Engineer: The target is a DUF2007 domain-containing protein from Actinomycetota, possibly just one domain of it: MTTAEWQVLTALPHTIAVLLCGALRAEGLRAELERDALGVVYGLNSGGHATRVLVHPDDARPAFELLAELETPV

The starting antibody Fv is: VH: QVQLVQSGGGLVQPGGSLRVSCAASGFTFSDHAMDWVRQAPGKGFEWVGRSVDVGDEVTTEYAASVRGRFTISRHTSEDLLYLELNTVKTEDTAVYFCARLLRRERPGDSLRRGFDIWGQGTMVTVSS VL: DIQMTQSPSSVSASVGDRVIITCRASQGIRTYLAWYQQKPGRAPRLLIYDASTLHSGVPSRFSGRGSGTEFTLTINSLQPEDFATYYCQQGRLFLITFGGGTKVEIK

Where does it sit?

Analyst: On a mostly helical surface. With each chain numbered sequentially, heavy-chain CDR-H2 covers target Val18 to Ala26, CDR-H3 meets target Ala26 to Arg30, and the light chain reaches target Glu69 and Leu70. All structures and outcomes here are computed, not measured.

Engineer: What does heavy-chain T59K + R112Y + light-chain Y32Q do?

Analyst: Predicted binding is reduced. Heavy-chain Thr59 packs on target Val18 and Leu19, while the other two positions only graze the target. The variant has no reliable pose, so no single mutation can be blamed.

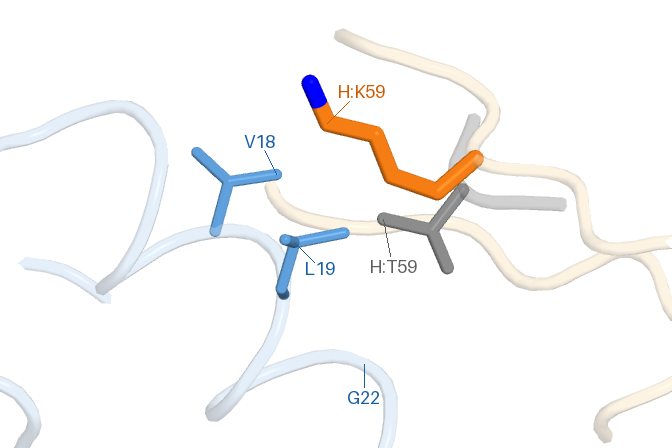
Heavy-chain T59K, overlaid on the earlier pose near target Val18 and Leu19, with the old side chain gray, the new orange and target residues blue. The close-ups each come from a single predicted structure, whose polar contacts are dashed; the discussion ignores those that don't recur across predictions.

Engineer: And heavy-chain E57G + P107I + light-chain L93I?

Analyst: It ranks worse, and its placement is uncertain. Glycine removes the side chain lying against target Val18, and isoleucine reshapes the one against target Glu69. Losing a proline may also loosen CDR-H3.

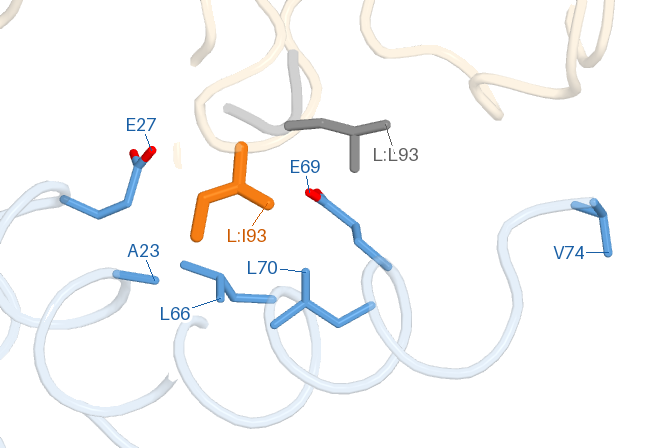
Light-chain L93I near target Leu66, Glu69 and Leu70.

Engineer: What about heavy-chain T59D + R106K + light-chain L93V?

Analyst: Predicted binding is improved, making this the best design so far. The contacts don't explain why. Heavy-chain Asp59 keeps target Leu19 but drops Val18, heavy-chain position 106 has no steady contact either way, and light-chain Val93 lets go of target Glu69.

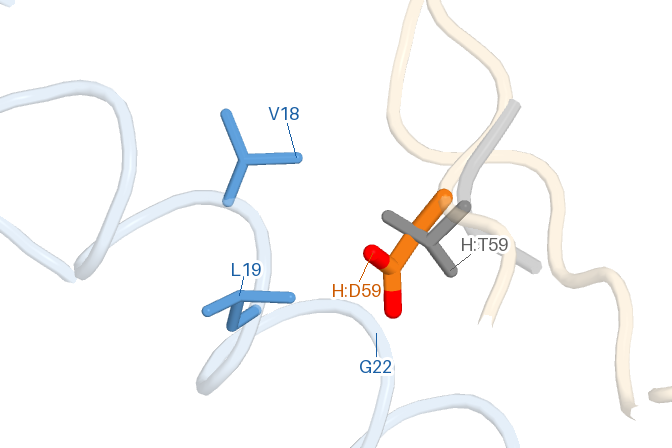
Heavy-chain T59D beside target Val18 and Leu19.

Engineer: Building on that, heavy-chain V54T + L111I?

Analyst: The pair is computed to be strongly unfavorable, leaving no dependable pose. Heavy-chain Val54 sits against target Val18, Cys21 and Leu33, a hydrophobic patch that may suit a hydroxyl poorly. Isoleucine could also disturb heavy-chain Leu111's fit on target Glu27 and Leu29.

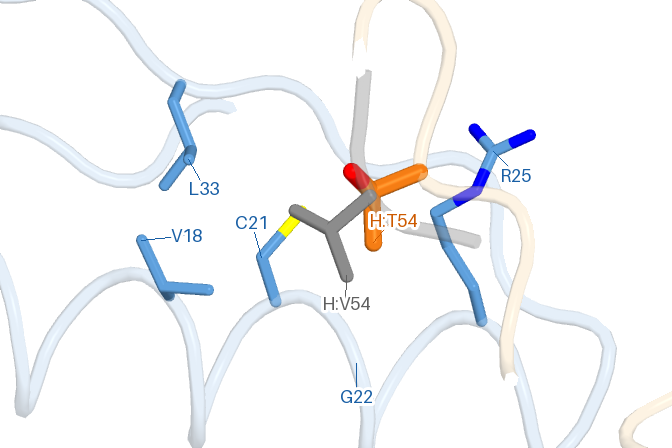
Heavy-chain V54T among target Val18, Cys21 and Leu33.

Engineer: Heavy-chain R113K alone?

Analyst: Predicted binding is sharply reduced. The arginine forms salt bridges with target Glu27 and Glu69, and with lysine the complex is no longer modelled confidently. Charge alone seems insufficient: spanning both carboxylates probably takes arginine's reach and broad guanidinium group.

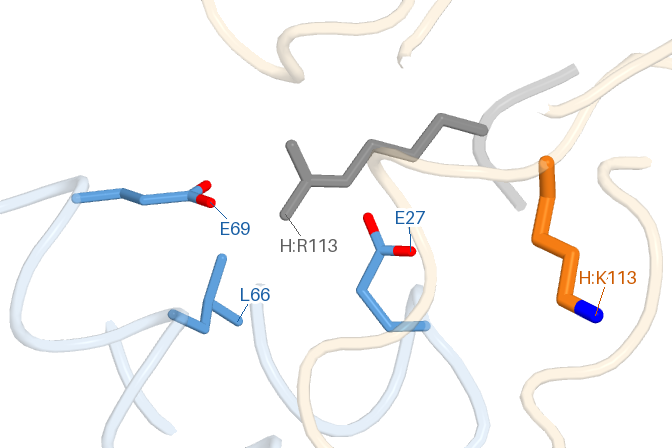
Heavy-chain R113K, overlaid on the earlier pose near target Glu27 and Glu69.

Engineer: How does heavy-chain D31E + R50Y + V52I fare?

Analyst: Far worse in the ranking, with no settled pose. Of the original residues, only Val52 packs firmly, on target Gly22 and Arg25. Isoleucine might crowd that spot, though the other mutations could be responsible.

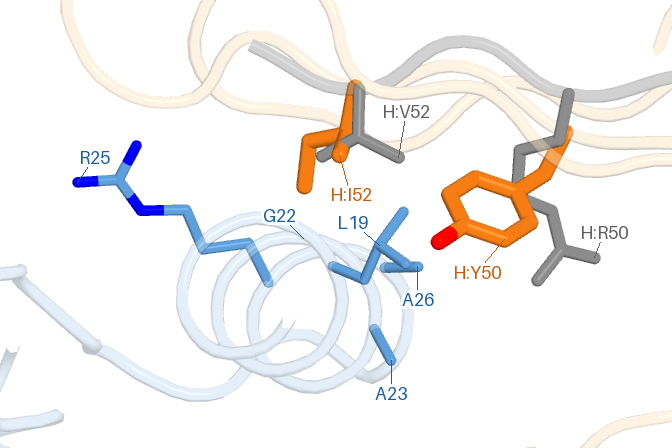
Heavy-chain V52I and R50Y near target Gly22, Arg25 and Ala26.

Engineer: And heavy-chain R50Y + D59P + L102Y?

Analyst: These are expected to hurt badly. Two tyrosines replace residues that just brush target Ala26, and proline, which constrains the backbone, replaces the aspartate on target Leu19. Without a trustworthy pose, the cause stays open.

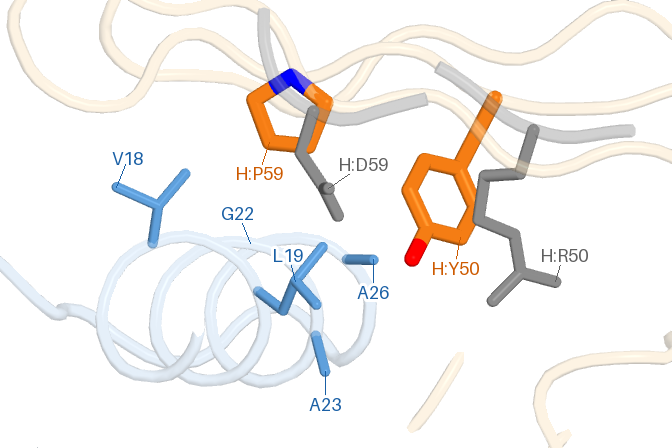
Heavy-chain D59P and R50Y near target Leu19 and Ala26.

Engineer: What happens with heavy-chain V52S?

Analyst: It ranks far worse, and the docking becomes uncertain. Target Gly22 has no side chain, so valine can lie close against the helix. Small, polar serine probably leaves that space unfilled.

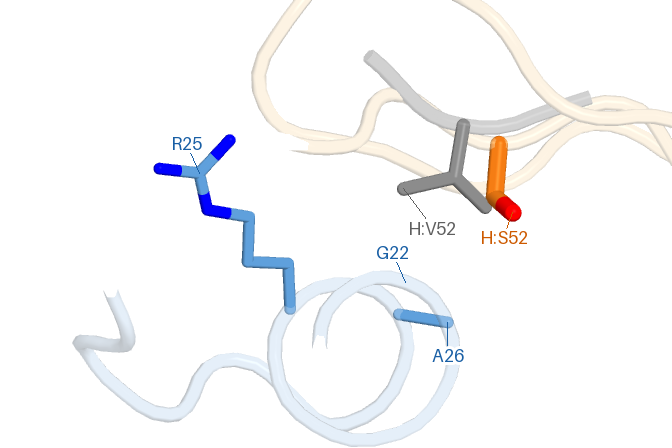
Heavy-chain V52S facing target Gly22, Arg25 and Ala26.

Engineer: Heavy-chain R104E?

Analyst: Predicted binding is greatly reduced, and no clear pose emerges. The arginine packs on target Leu29, pairs backbones with target Glu27 and forms a salt bridge with target Asp59. Glutamate might ease repulsion from target Arg30, but it would face that aspartate with a like charge, which seems to matter more.

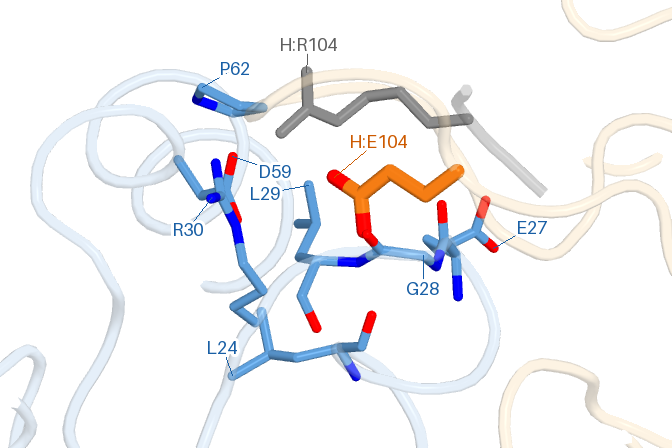
Heavy-chain R104E, overlaid on the earlier pose near target Leu29, Arg30 and Asp59.

Engineer: What of heavy-chain D31E + D53E?

Analyst: The result is computed to be very unfavorable, with the pose in doubt. Heavy-chain Asp31 has no steady contact, and Asp53 meets target Arg25 through a backbone hydrogen bond. Longer side chains might alter the loops, but the contacts offer no direct explanation.

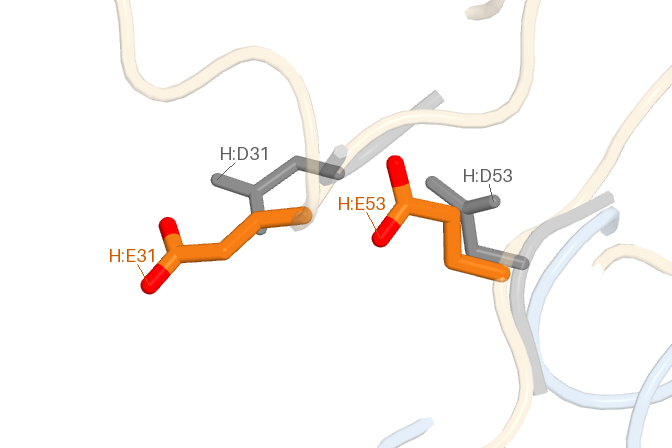
Heavy-chain D53E and D31E, with no target residue close enough to draw.

Engineer: And heavy-chain L101Y?

Analyst: Predicted binding is greatly improved, and this becomes the best design so far. Leucine packs only on target Ala26. Tyrosine keeps that contact and adds packing and a hydrogen bond to target Glu27, plausibly because its ring carries a hydroxyl out to the acid. Nearby, heavy-chain Arg103 gains packing on target Glu27, and Arg104 a hydrogen bond to the backbone of target Gly28.

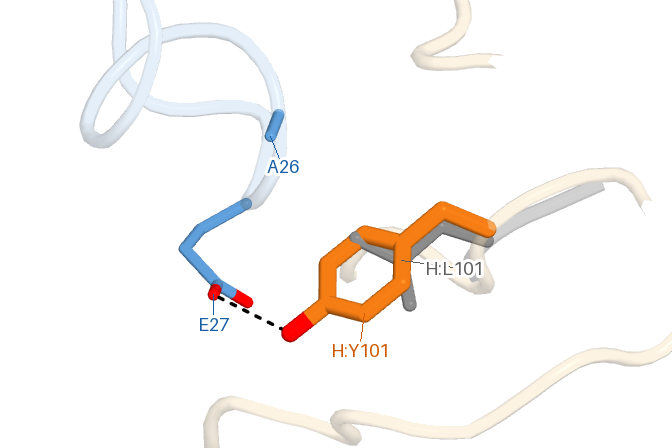
Heavy-chain L101Y beside target Ala26 and Glu27.

Engineer: From there, heavy-chain D109E + light-chain L95M?

Analyst: The pair is expected to help and is carried forward. Flexible methionine reaches target Val74, where leucine has no steady contact, and light-chain Arg30 gains a salt bridge with target Glu65. Heavy-chain position 109 stays off the interface, so methionine is the likelier contributor, though it isn't tested alone.

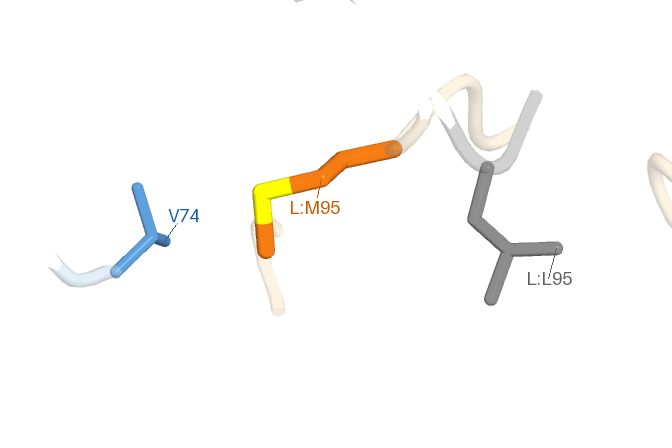
Light-chain L95M near target Val74.

Engineer: What does heavy-chain L111Y do?

Analyst: Predicted binding is essentially unchanged, so leucine stays. Tyrosine keeps target Glu27 and Leu29 and adds packing and a hydrogen bond to the backbone of target Pro62. However, heavy-chain Arg104 loses its hold on target Gly28, so gains and losses may cancel.

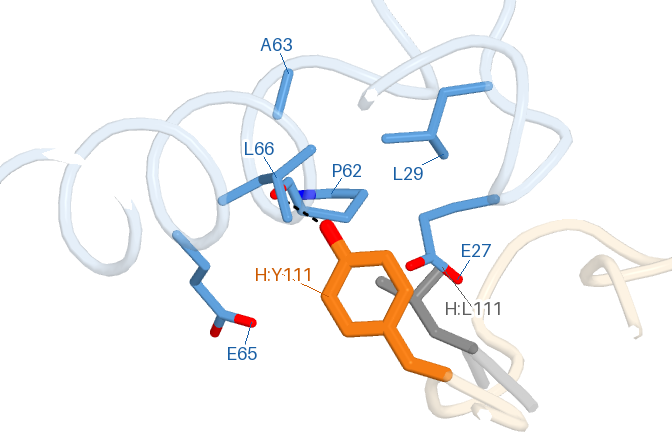
Heavy-chain L111Y near target Glu27, Leu29 and Pro62.

Engineer: Heavy-chain R103L + light-chain Y32N?

Analyst: That ranks far worse and yields no convincing pose. Heavy-chain Arg103 lies on target Glu27 and Gly28, where leucine would offer less reach and no positive charge. Light-chain Tyr32 only skims target Glu69, but its loss may contribute too.

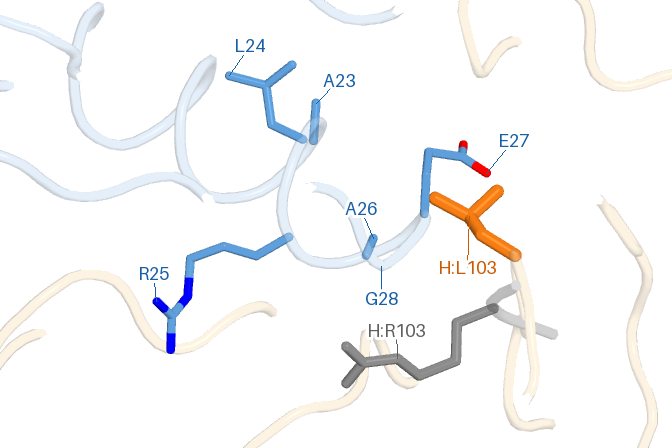
Heavy-chain R103L, overlaid on the earlier pose near target Glu27 and Gly28.

Engineer: How about heavy-chain L102M + R112E + light-chain F94I?

Analyst: Predicted binding is reduced by a wide margin. Light-chain Phe94 covers target Leu19, Ala23 and Leu70, and isoleucine holds none of them, suggesting the ring matters. Heavy-chain Glu112 also loses a faint contact with target Glu27, which may repel it, while Met102 still grazes target Ala26.

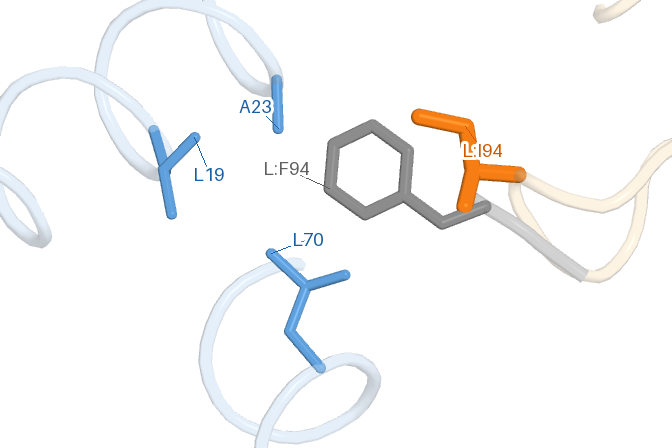
Light-chain F94I facing target Leu19, Ala23 and Leu70.

Engineer: And heavy-chain Y101R + R113P?

Analyst: Together they are expected to hurt severely. Heavy-chain Arg101 forms a salt bridge with target Glu27, but Pro113 gives up the bridges to target Glu27 and Glu69, and CDR-H2 loses contacts with target His14 and Leu19. The new arginine apparently cannot compensate.

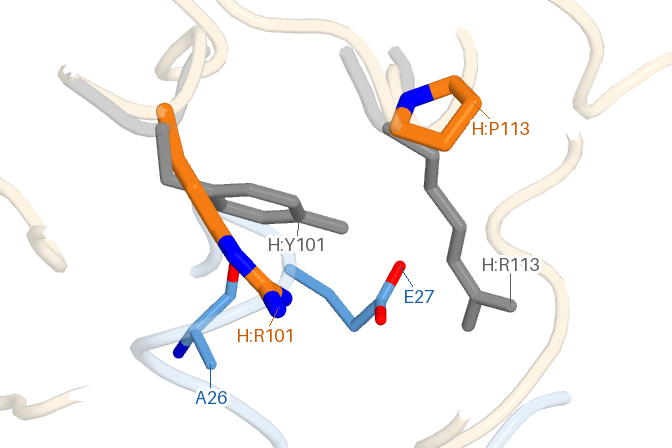
Heavy-chain Y101R and R113P near target Ala26 and Glu27, with the old binder overlaid on the new pose.

Engineer: What about heavy-chain R103H + light-chain M95K?

Analyst: This variant ranks worse. Histidine still packs on target Glu27 and Gly28, but neighboring heavy-chain Arg104 loses target Gly28. Charged lysine also drops methionine's hydrophobic contact with target Val74. Either change could account for it.

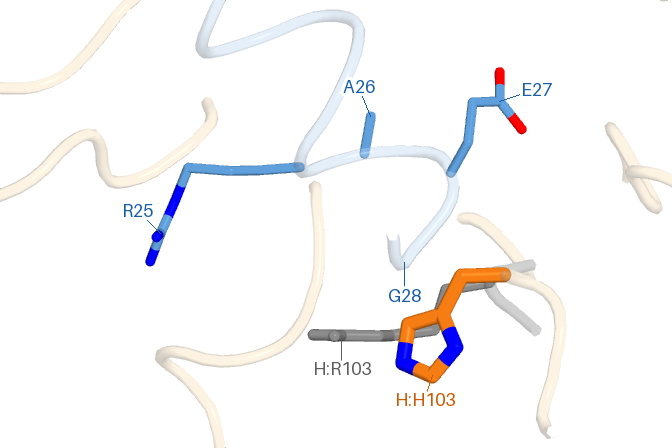
Heavy-chain R103H beside target Glu27 and Gly28.

Engineer: Which design comes out best overall?

Analyst: The one with heavy-chain T59D + L101Y + R106K + D109E + light-chain L93V + L95M. It ranks far better than the start and has a confidently predicted interface: VH: QVQLVQSGGGLVQPGGSLRVSCAASGFTFSDHAMDWVRQAPGKGFEWVGRSVDVGDEVDTEYAASVRGRFTISRHTSEDLLYLELNTVKTEDTAVYFCARYLRREKPGESLRRGFDIWGQGTMVTVSS VL: DIQMTQSPSSVSASVGDRVIITCRASQGIRTYLAWYQQKPGRAPRLLIYDASTLHSGVPSRFSGRGSGTEFTLTINSLQPEDFATYYCQQGRVFMITFGGGTKVEIK

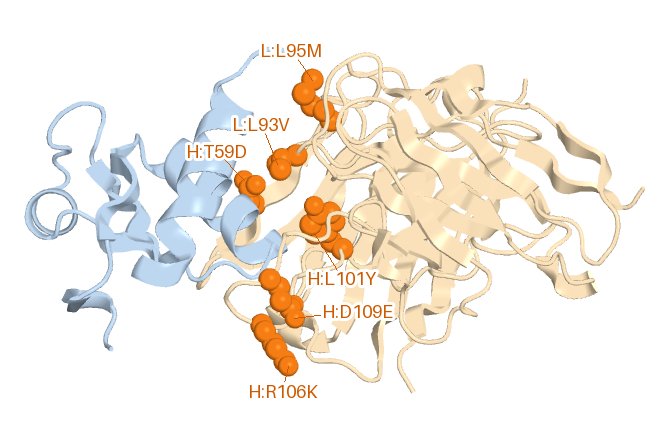
The final complex, with the target pale blue, the binder pale orange and side chains that differ from the start as orange spheres.

Engineer: So what does this target want from a binder?

Analyst: The predictions favor hydrogen-bond donors and positive charge around its acids. Single mutations support heavy-chain Tyr101 at target Ala26 and Glu27, Arg113 between target Glu27 and Glu69, and Arg104 at target Asp59.

They also favor fitted hydrophobic side chains, most clearly heavy-chain Val52 over target Gly22. Evidence from combined mutations points to heavy-chain Val54 on target Val18, Cys21 and Leu33, light-chain Phe94 on target Leu19, Ala23 and Leu70, and light-chain Met95 on target Val74. Heavy-chain position 111 accepts leucine or tyrosine.

They argue against serine at heavy-chain 52, charge reversal at 104 and even lysine at 113. More tentatively, avoid replacing heavy-chain Arg103, shrinking light-chain Phe94 or putting polar groups at heavy-chain 54 and light-chain 95.